The target was a dUTPase-like domain-containing protein.

Target sequence: MADEALYVYLEGPGATLPEQQQRNNYIFYSPVPFTLYPRGVALLSLRLSIIIPRGYIGCFFSLTDANMFGLYASSRIIHAGHREELSVLLFNHDDRFYEGRAGDPVACLVMERLIYPPVRQATLI

Starting minibinder: MKEREVDLEELESVLGLNFDQLNIYEEDGKIVLKIDSEENGVYVFEFDKDDPRGKEFIEKLLEKLMR

Predicted starting complex, target first:
């Protein structure tokens, strides 16, 4: 079975495949140069879509979030089975313009296998 | 220079188009929404940052676009 893959559709100029890291992390790159206004936020299209493989769930987040410890609170959950176009929210926490380049890393996807354990009340013995 | 200022009705139409980048920032006491589209040019919408509905609008917009 060759179906256990992250499928990526490149939808426009400059879009590139994400790179799988040593773990279940996938790094996505900006298709274009971009500018962030001082203390501003931007929604940047990655010009691609993905299909999460069945049995998995994806957590997609911006690498420009200043607080990596808040990662799961600000992430977008992506369910398996249908084509999902990706945009990323880019934050500028500085009082200056931020100039990004095409090919800069901007987002990360983390995938996990879904499990469905039943609920049980713990007993005090 | 292809920047066009739009009102709220026009903004909803523009957000239905494909765009490359949407910037939200503060300038001169206003919140500015700037939408860049290679095909359609640049659109600008702004409102006073003291407008109590402006923050709610931005939050709903980003939630909708990120879903």
């Amino acid at each position: 079975m060759a179906d256990e893959a992250l499928y990526v559709y490149l939808e426009g100029p400059g879009a590139t495949l994400p790179e799988q890291q040593q773990r279940n992390n996938y790094i996505f790159y900006s298709p274009v140069p971009f500018t962030l206004y001082p203390r501003g936020v931007a929604l940047l299209s990655l010009r691609l879509s993905i299909i999460i493989p069945r049995g998995y769930i994806g957590c997609f987040f911006s690498l420009t979030d200043a607080n990596m410890f808040g990662l799961y609170a600000s992430s977008r959950i992506i369910h398996a089975g249908h084509r999902e176009e990706l945009s990323v929210l880019l934050f500028n926490h500085d009082d200056r313009f931020y100039e990004g380049r095409a090919g800069d890393p901007v987002a990360c996807l983390v995938m996990e296998r879904l499990i469905y354990p039943p609920v049980r009340q713990a007993t005090l013995i | 220079m292809k920047e066009r200022e739009v009102d709220l009705e026009e903004l909803e139409s523009v957000l239905g188009l494909n765009f490359d980048q949407l910037n939200i920032y503060e300038e001169d006491g206003k919140i500015v929404l700037k939408i860049d589209s290679e095909e359609n040019g640049v659109y600008v919408f702004e409102f006073d940052k003291d407008d109590p509905r402006g923050k709610e609008f931005i939050e709903k917009l980003l939630e909708k676009l990120m879903r």

All structures and effects on binding here were computed, and none was tested experimentally.

Against the starting design, the Y25W/K34R mutant won by a wide margin on predicted affinity. In the binder's first strand, W25 lay against target Y37 as the tyrosine had, perhaps benefiting from its broader ring. In the second strand, K34's hydrogen bond to target Y37 gave way to a glancing arginine contact. Binder L65 also left target L43, and binder M66 lost a backbone hydrogen bond to target R76. Neither mutation could be credited alone, and both entered the baseline.

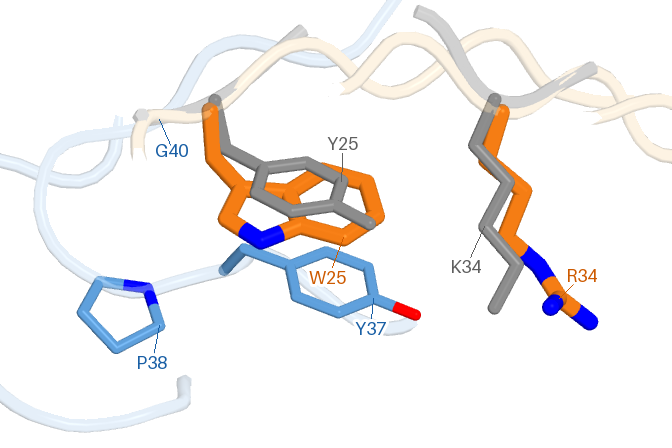
Y25W and K34R near target Y37, P38 and G40, with old side chains gray, new ones orange and target residues blue. Each close-up shows one of several predicted models, with close polar atoms joined by dashes; the text goes by what most predictions agree on, which may be fewer bonds.

The model suggested that Q21I/R67Q left affinity far lower than before. Binder Q21, in the first strand, had hydrogen-bonded to the backbone of target P33 and rested on target F34 and L44, while the binder's terminal R67 only grazed target R76. The mutant could not be placed reliably, so its new contacts were unknown, and the baseline stayed.

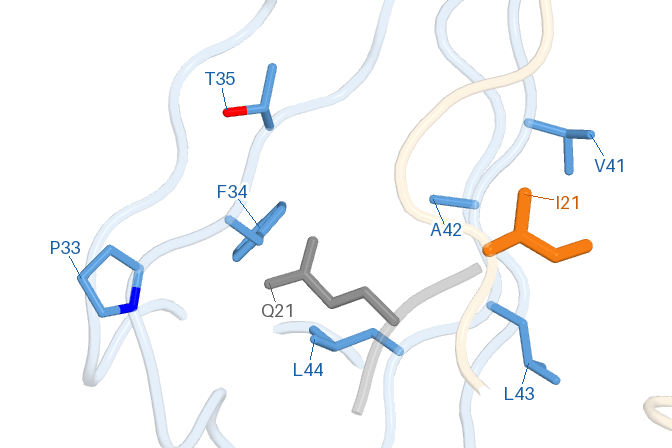
Q21I overlaid on the baseline pose, near target P33, F34 and L44.

For this binder, R4I/E26P/R67Q helped predicted binding. In the first strand, E26 had lacked a stable partner, whereas P26 sat against target R39, plausibly using the arginine's hydrocarbon stem. Binder loop position 4 still made no lasting contact, and Q67 brushed target R76 much as before. All three were carried forward. Since R67Q was tolerated here, Q21I became the likelier cause of the previous loss.

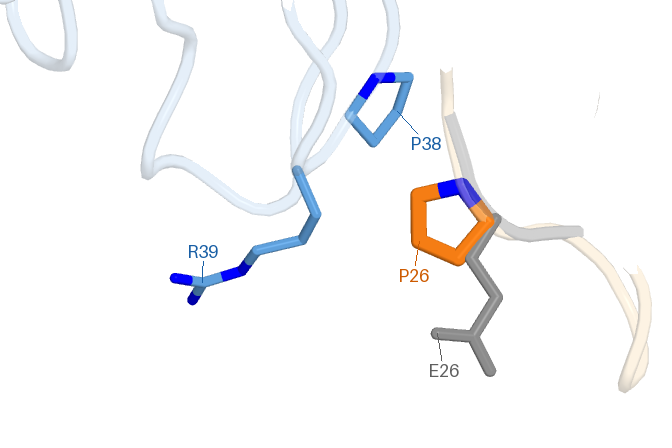
E26P beside target P38 and R39.

N23K/I24R/E38Q seemed to diminish modelled affinity sharply and was dropped. Binder N23 and I24 had rested on target Y37 and V41, respectively, and loop residue E38 had formed a salt bridge with target R47. No dependable pose emerged, but placing charges against a largely nonpolar patch and removing an ion pair could both have hurt.

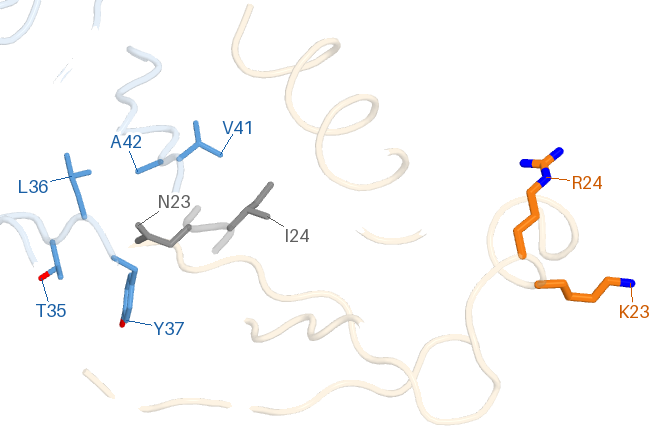
N23K and I24R overlaid on the baseline pose, near target Y37 and V41.

The predicted interface for Q21F/Q67F was likely far worse than the baseline's. By now, binder Q21 touched target F34 and hydrogen-bonded to the backbone of target T35. Phenylalanine covered target F34 and L44 but could not supply that bond. At the binder's end, F67 found no stable partner, possibly leaving a greasy ring exposed. Binder L65 moved back onto target L43. Neither mutation was kept.

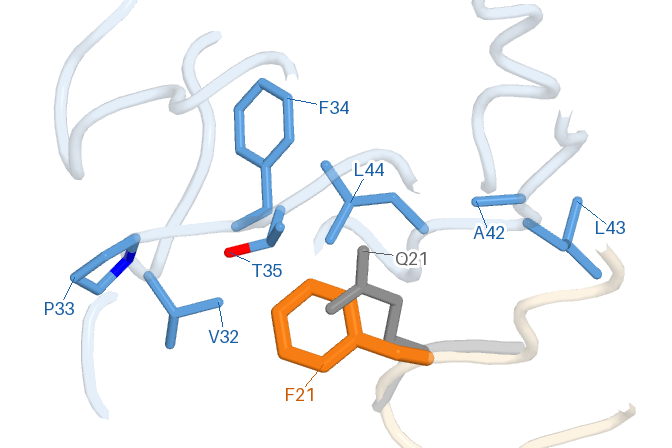
Q21F among target F34, T35 and L44.

Against the baseline, the R34P/E38S/M66Y mutant lost heavily on predicted affinity and was discarded. It altered three binder contacts: R34 on target Y37, the E38 salt bridge to target R47, and second-helix M66 on target L89 and F91. Proline can disrupt a strand, serine carries no charge, and tyrosine is less flexible than methionine, but without a trustworthy pose these remained guesses.

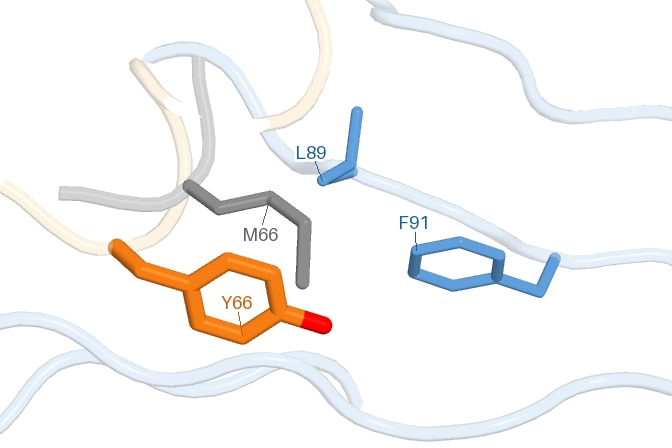
M66Y overlaid on the baseline pose, beside target L89 and F91.

According to the model, L22G/N23F/Q67I left affinity much lower, so the baseline held. Binder L22 had paired its backbone with target L43, N23 had leaned on target Y37, and Q67 had skimmed target R76. The mutant's placement was uncertain. Glycine favors strands poorly and may have loosened the segment that paired with the target.

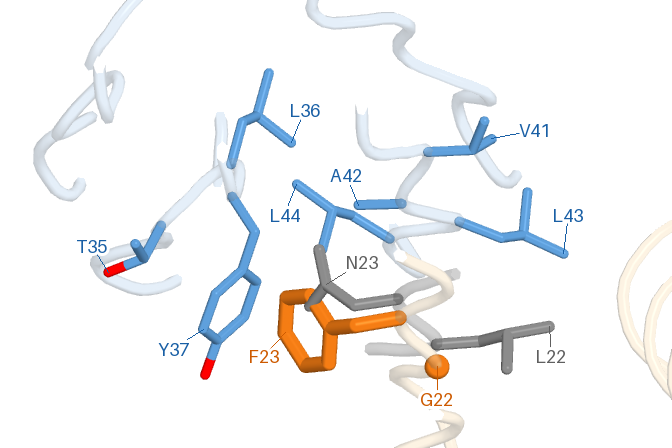
L22G and N23F near target Y37, A42 and L43.

F19V/D20H/P26R hindered predicted binding and was not kept. Binder loop residue F19 had covered target L43, while the smaller valine merely grazed target S45. Binder H20 preserved the backbone pairing with target S45 but replaced aspartate's salt bridge to target R47 with a hydrogen bond. Binder R26 lost proline's contact with target R39, perhaps through charge repulsion. In the second helix, L65 and M66 settled on target L43, and M66 left target F91.

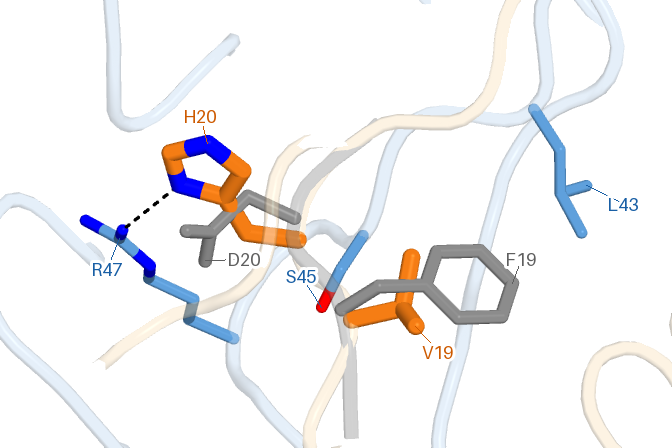
F19V and D20H beside target L43, S45 and R47.

F19S/L62R appeared to reduce computed affinity greatly and was set aside. Serine, like valine, gave up target L43 for a faint touch on target S45. In the binder's second helix, arginine lost L62's light contact with target V41. Binder E38 also lost its salt bridge, and M66 slipped off target F91. Both smaller replacements for F19 thus hinted that its ring mattered, though neither was tested alone.

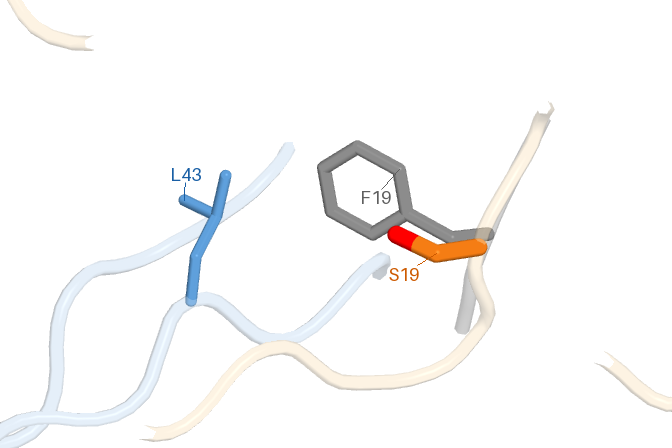
F19S next to target L43.

With Q21M/N23I/M66L, the modelled interface was probably much poorer than the baseline's, and the mutant was rejected. Binder M21 traded a hydrogen bond for packing across target F34, A42 and L44, and I23 reached target A42 as well as Y37. Binder L66, however, abandoned target L89 and F91 and only brushed target R76. Extra nonpolar contact along the strand may not have repaid that loss.

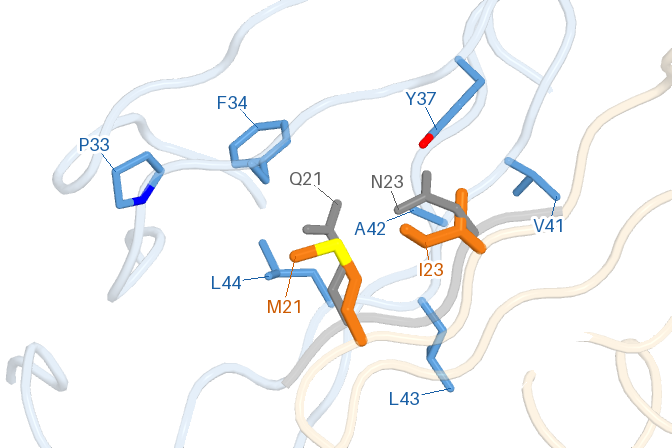
Q21M and N23I among target F34, Y37, A42 and L44.

The F19Y/N23Q/I24V mutant fell far behind the baseline on predicted affinity and was dropped. Binder Y19 still lay on target L43, and Q23 hydrogen-bonded to the backbone at target T35 and Y37. The shorter V24 kept its backbone bond to target V41 but lost the packing there, and binder M66 left target F91. These mixed changes did not clearly explain so large a drop.

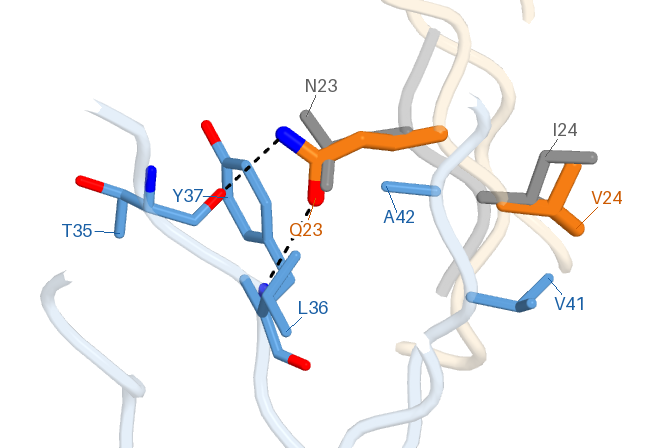
N23Q and I24V near target T35, Y37 and V41.

The model put affinity far lower after L22W/P26Q/L65M, leaving the baseline unchanged. Binder W22 kept its backbone bond to target L43 and added side-chain contact, while M65 reached the same leucine in addition to target L89. Meanwhile, Q26 lost target R39, I24 stopped packing on target V41, and M66 lost target F91. Crowding around target L43 may have disturbed the neighboring fit.

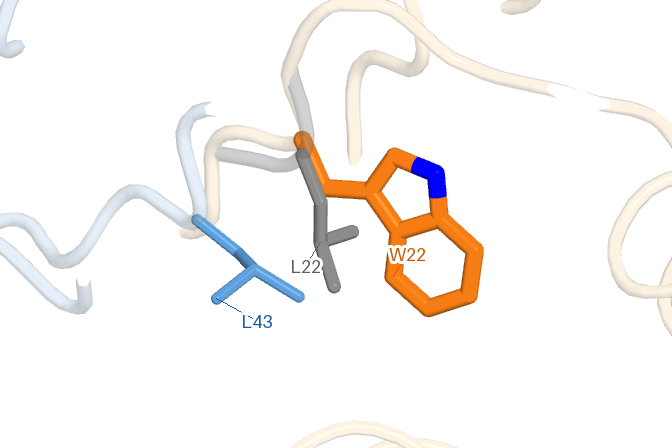
L22W beside target L43.

For this binder, D20H/Q21H strongly hindered predicted binding and was discarded. H20 again held the backbone pairing with target S45 without the salt bridge to target R47, as expected of a mostly neutral side chain. H21 lay on target F34 and L44, while the hydrogen bond to target T35 passed to binder N23. Binder M66 again left target F91. Two losses involving D20H suggested that the negative charge was useful.

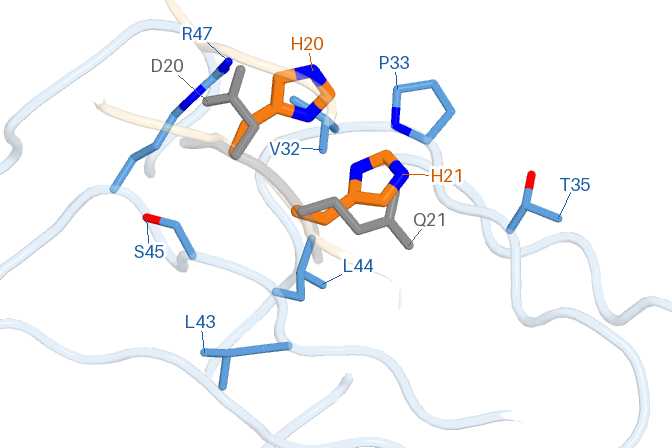
D20H and Q21H near target T35, L44, S45 and R47.

L22I/R34F/Q67Y seemed to weaken modelled affinity severely and was not adopted. Binder I22 retained the backbone bond to target L43, binder F34 took arginine's place on target Y37, and Y67 only skimmed target R76 and E84. These local contacts explained little, though once more binder L65 moved onto target L43 as M66 came off target F91.

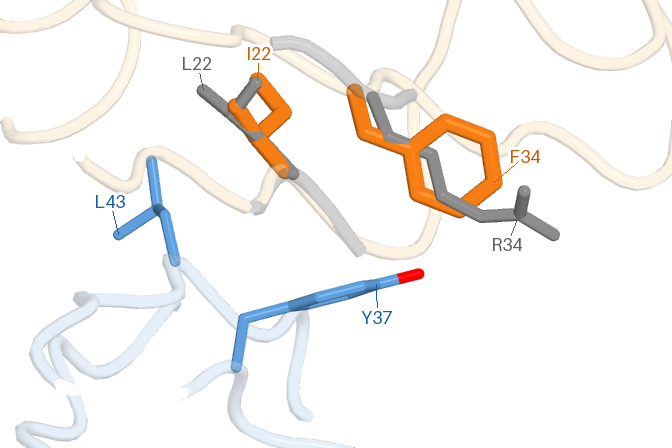
Binder L22I and R34F with target L43 and Y37.

The predicted interface for E12K/Q21L/D48S was likely better than the baseline's, and all three mutations were carried forward. Binder positions 12, in the first helix, and 48, in the third strand, had no stable target contact before or after. L21 nestled against target F34 and L44, and N23 took over the hydrogen bond to target T35, although I24 stopped packing on target V41. Leucine's shape may have suited this nonpolar patch. Still, phenylalanine, methionine and histidine had reached the same residues in losing mutants, and the other two mutations could have contributed.

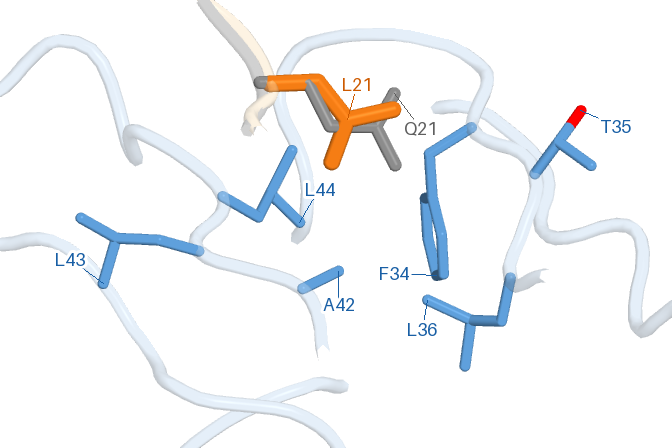
Q21L among target F34, T35 and L44.

Against the new baseline, the I35V/K64Y/L65M mutant lost on predicted affinity and was not kept. Binder positions 35, in the second strand, and 64, in the second helix, made no lasting target contact in either form. Binder L65 had only grazed target L43 and L89, whereas methionine pressed on both and on target V41. The added contact did not explain the loss, which might have arisen within the binder's own fold.

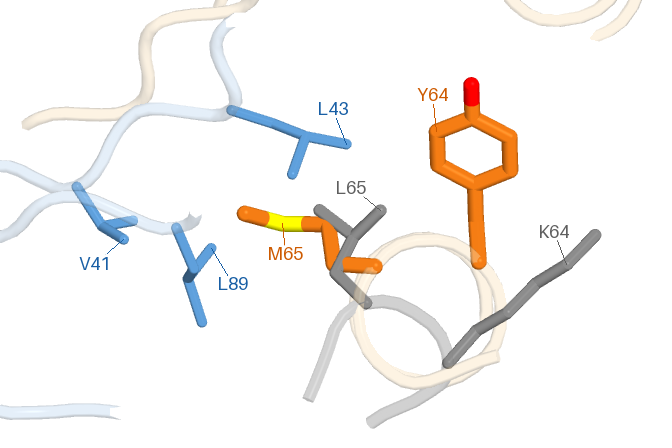
K64Y and L65M with target V41, L43 and L89.

The best design overall carried R4I, E12K, Q21L, Y25W, E26P, K34R, D48S and R67Q, and was predicted to bind far better than the start.

Final sequence: MKEIEVDLEELKSVLGLNFDLLNIWPEDGKIVLRIDSEENGVYVFEFSKDDPRGKEFIEKLLEKLMQ

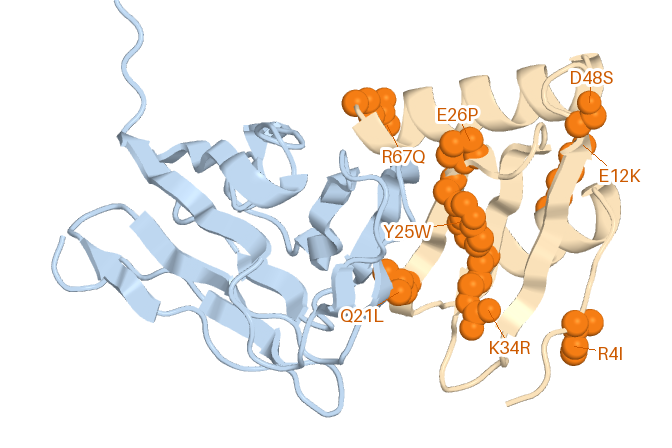
The final complex, with the target pale blue, the binder pale orange and side chains changed from the start as orange spheres.

The predictions favored a binder strand whose positions 20, 22 and 24 paired backbones with target S45, L43 and V41. Around it, they favored an aromatic F19 on target L43, leucine at 21 on target F34 and L44, a small amide at 23 for the backbone of target T35, W25 and R34 around target Y37, and proline at 26 against target R39. Acidic binder residues at 20 and 38 met target R47, and a flexible, nonpolar M66 covered target L89 and F91.

With the caveat that mutations always came in groups, the predictions argued against neutralizing those acids, shrinking F19, replacing M66, or putting glycine at 22, proline at 34 or positive charges at 23 and 24. Nor did they reward extra packing for its own sake: every losing mutant with a reliable pose pressed binder position 65 onto target L43.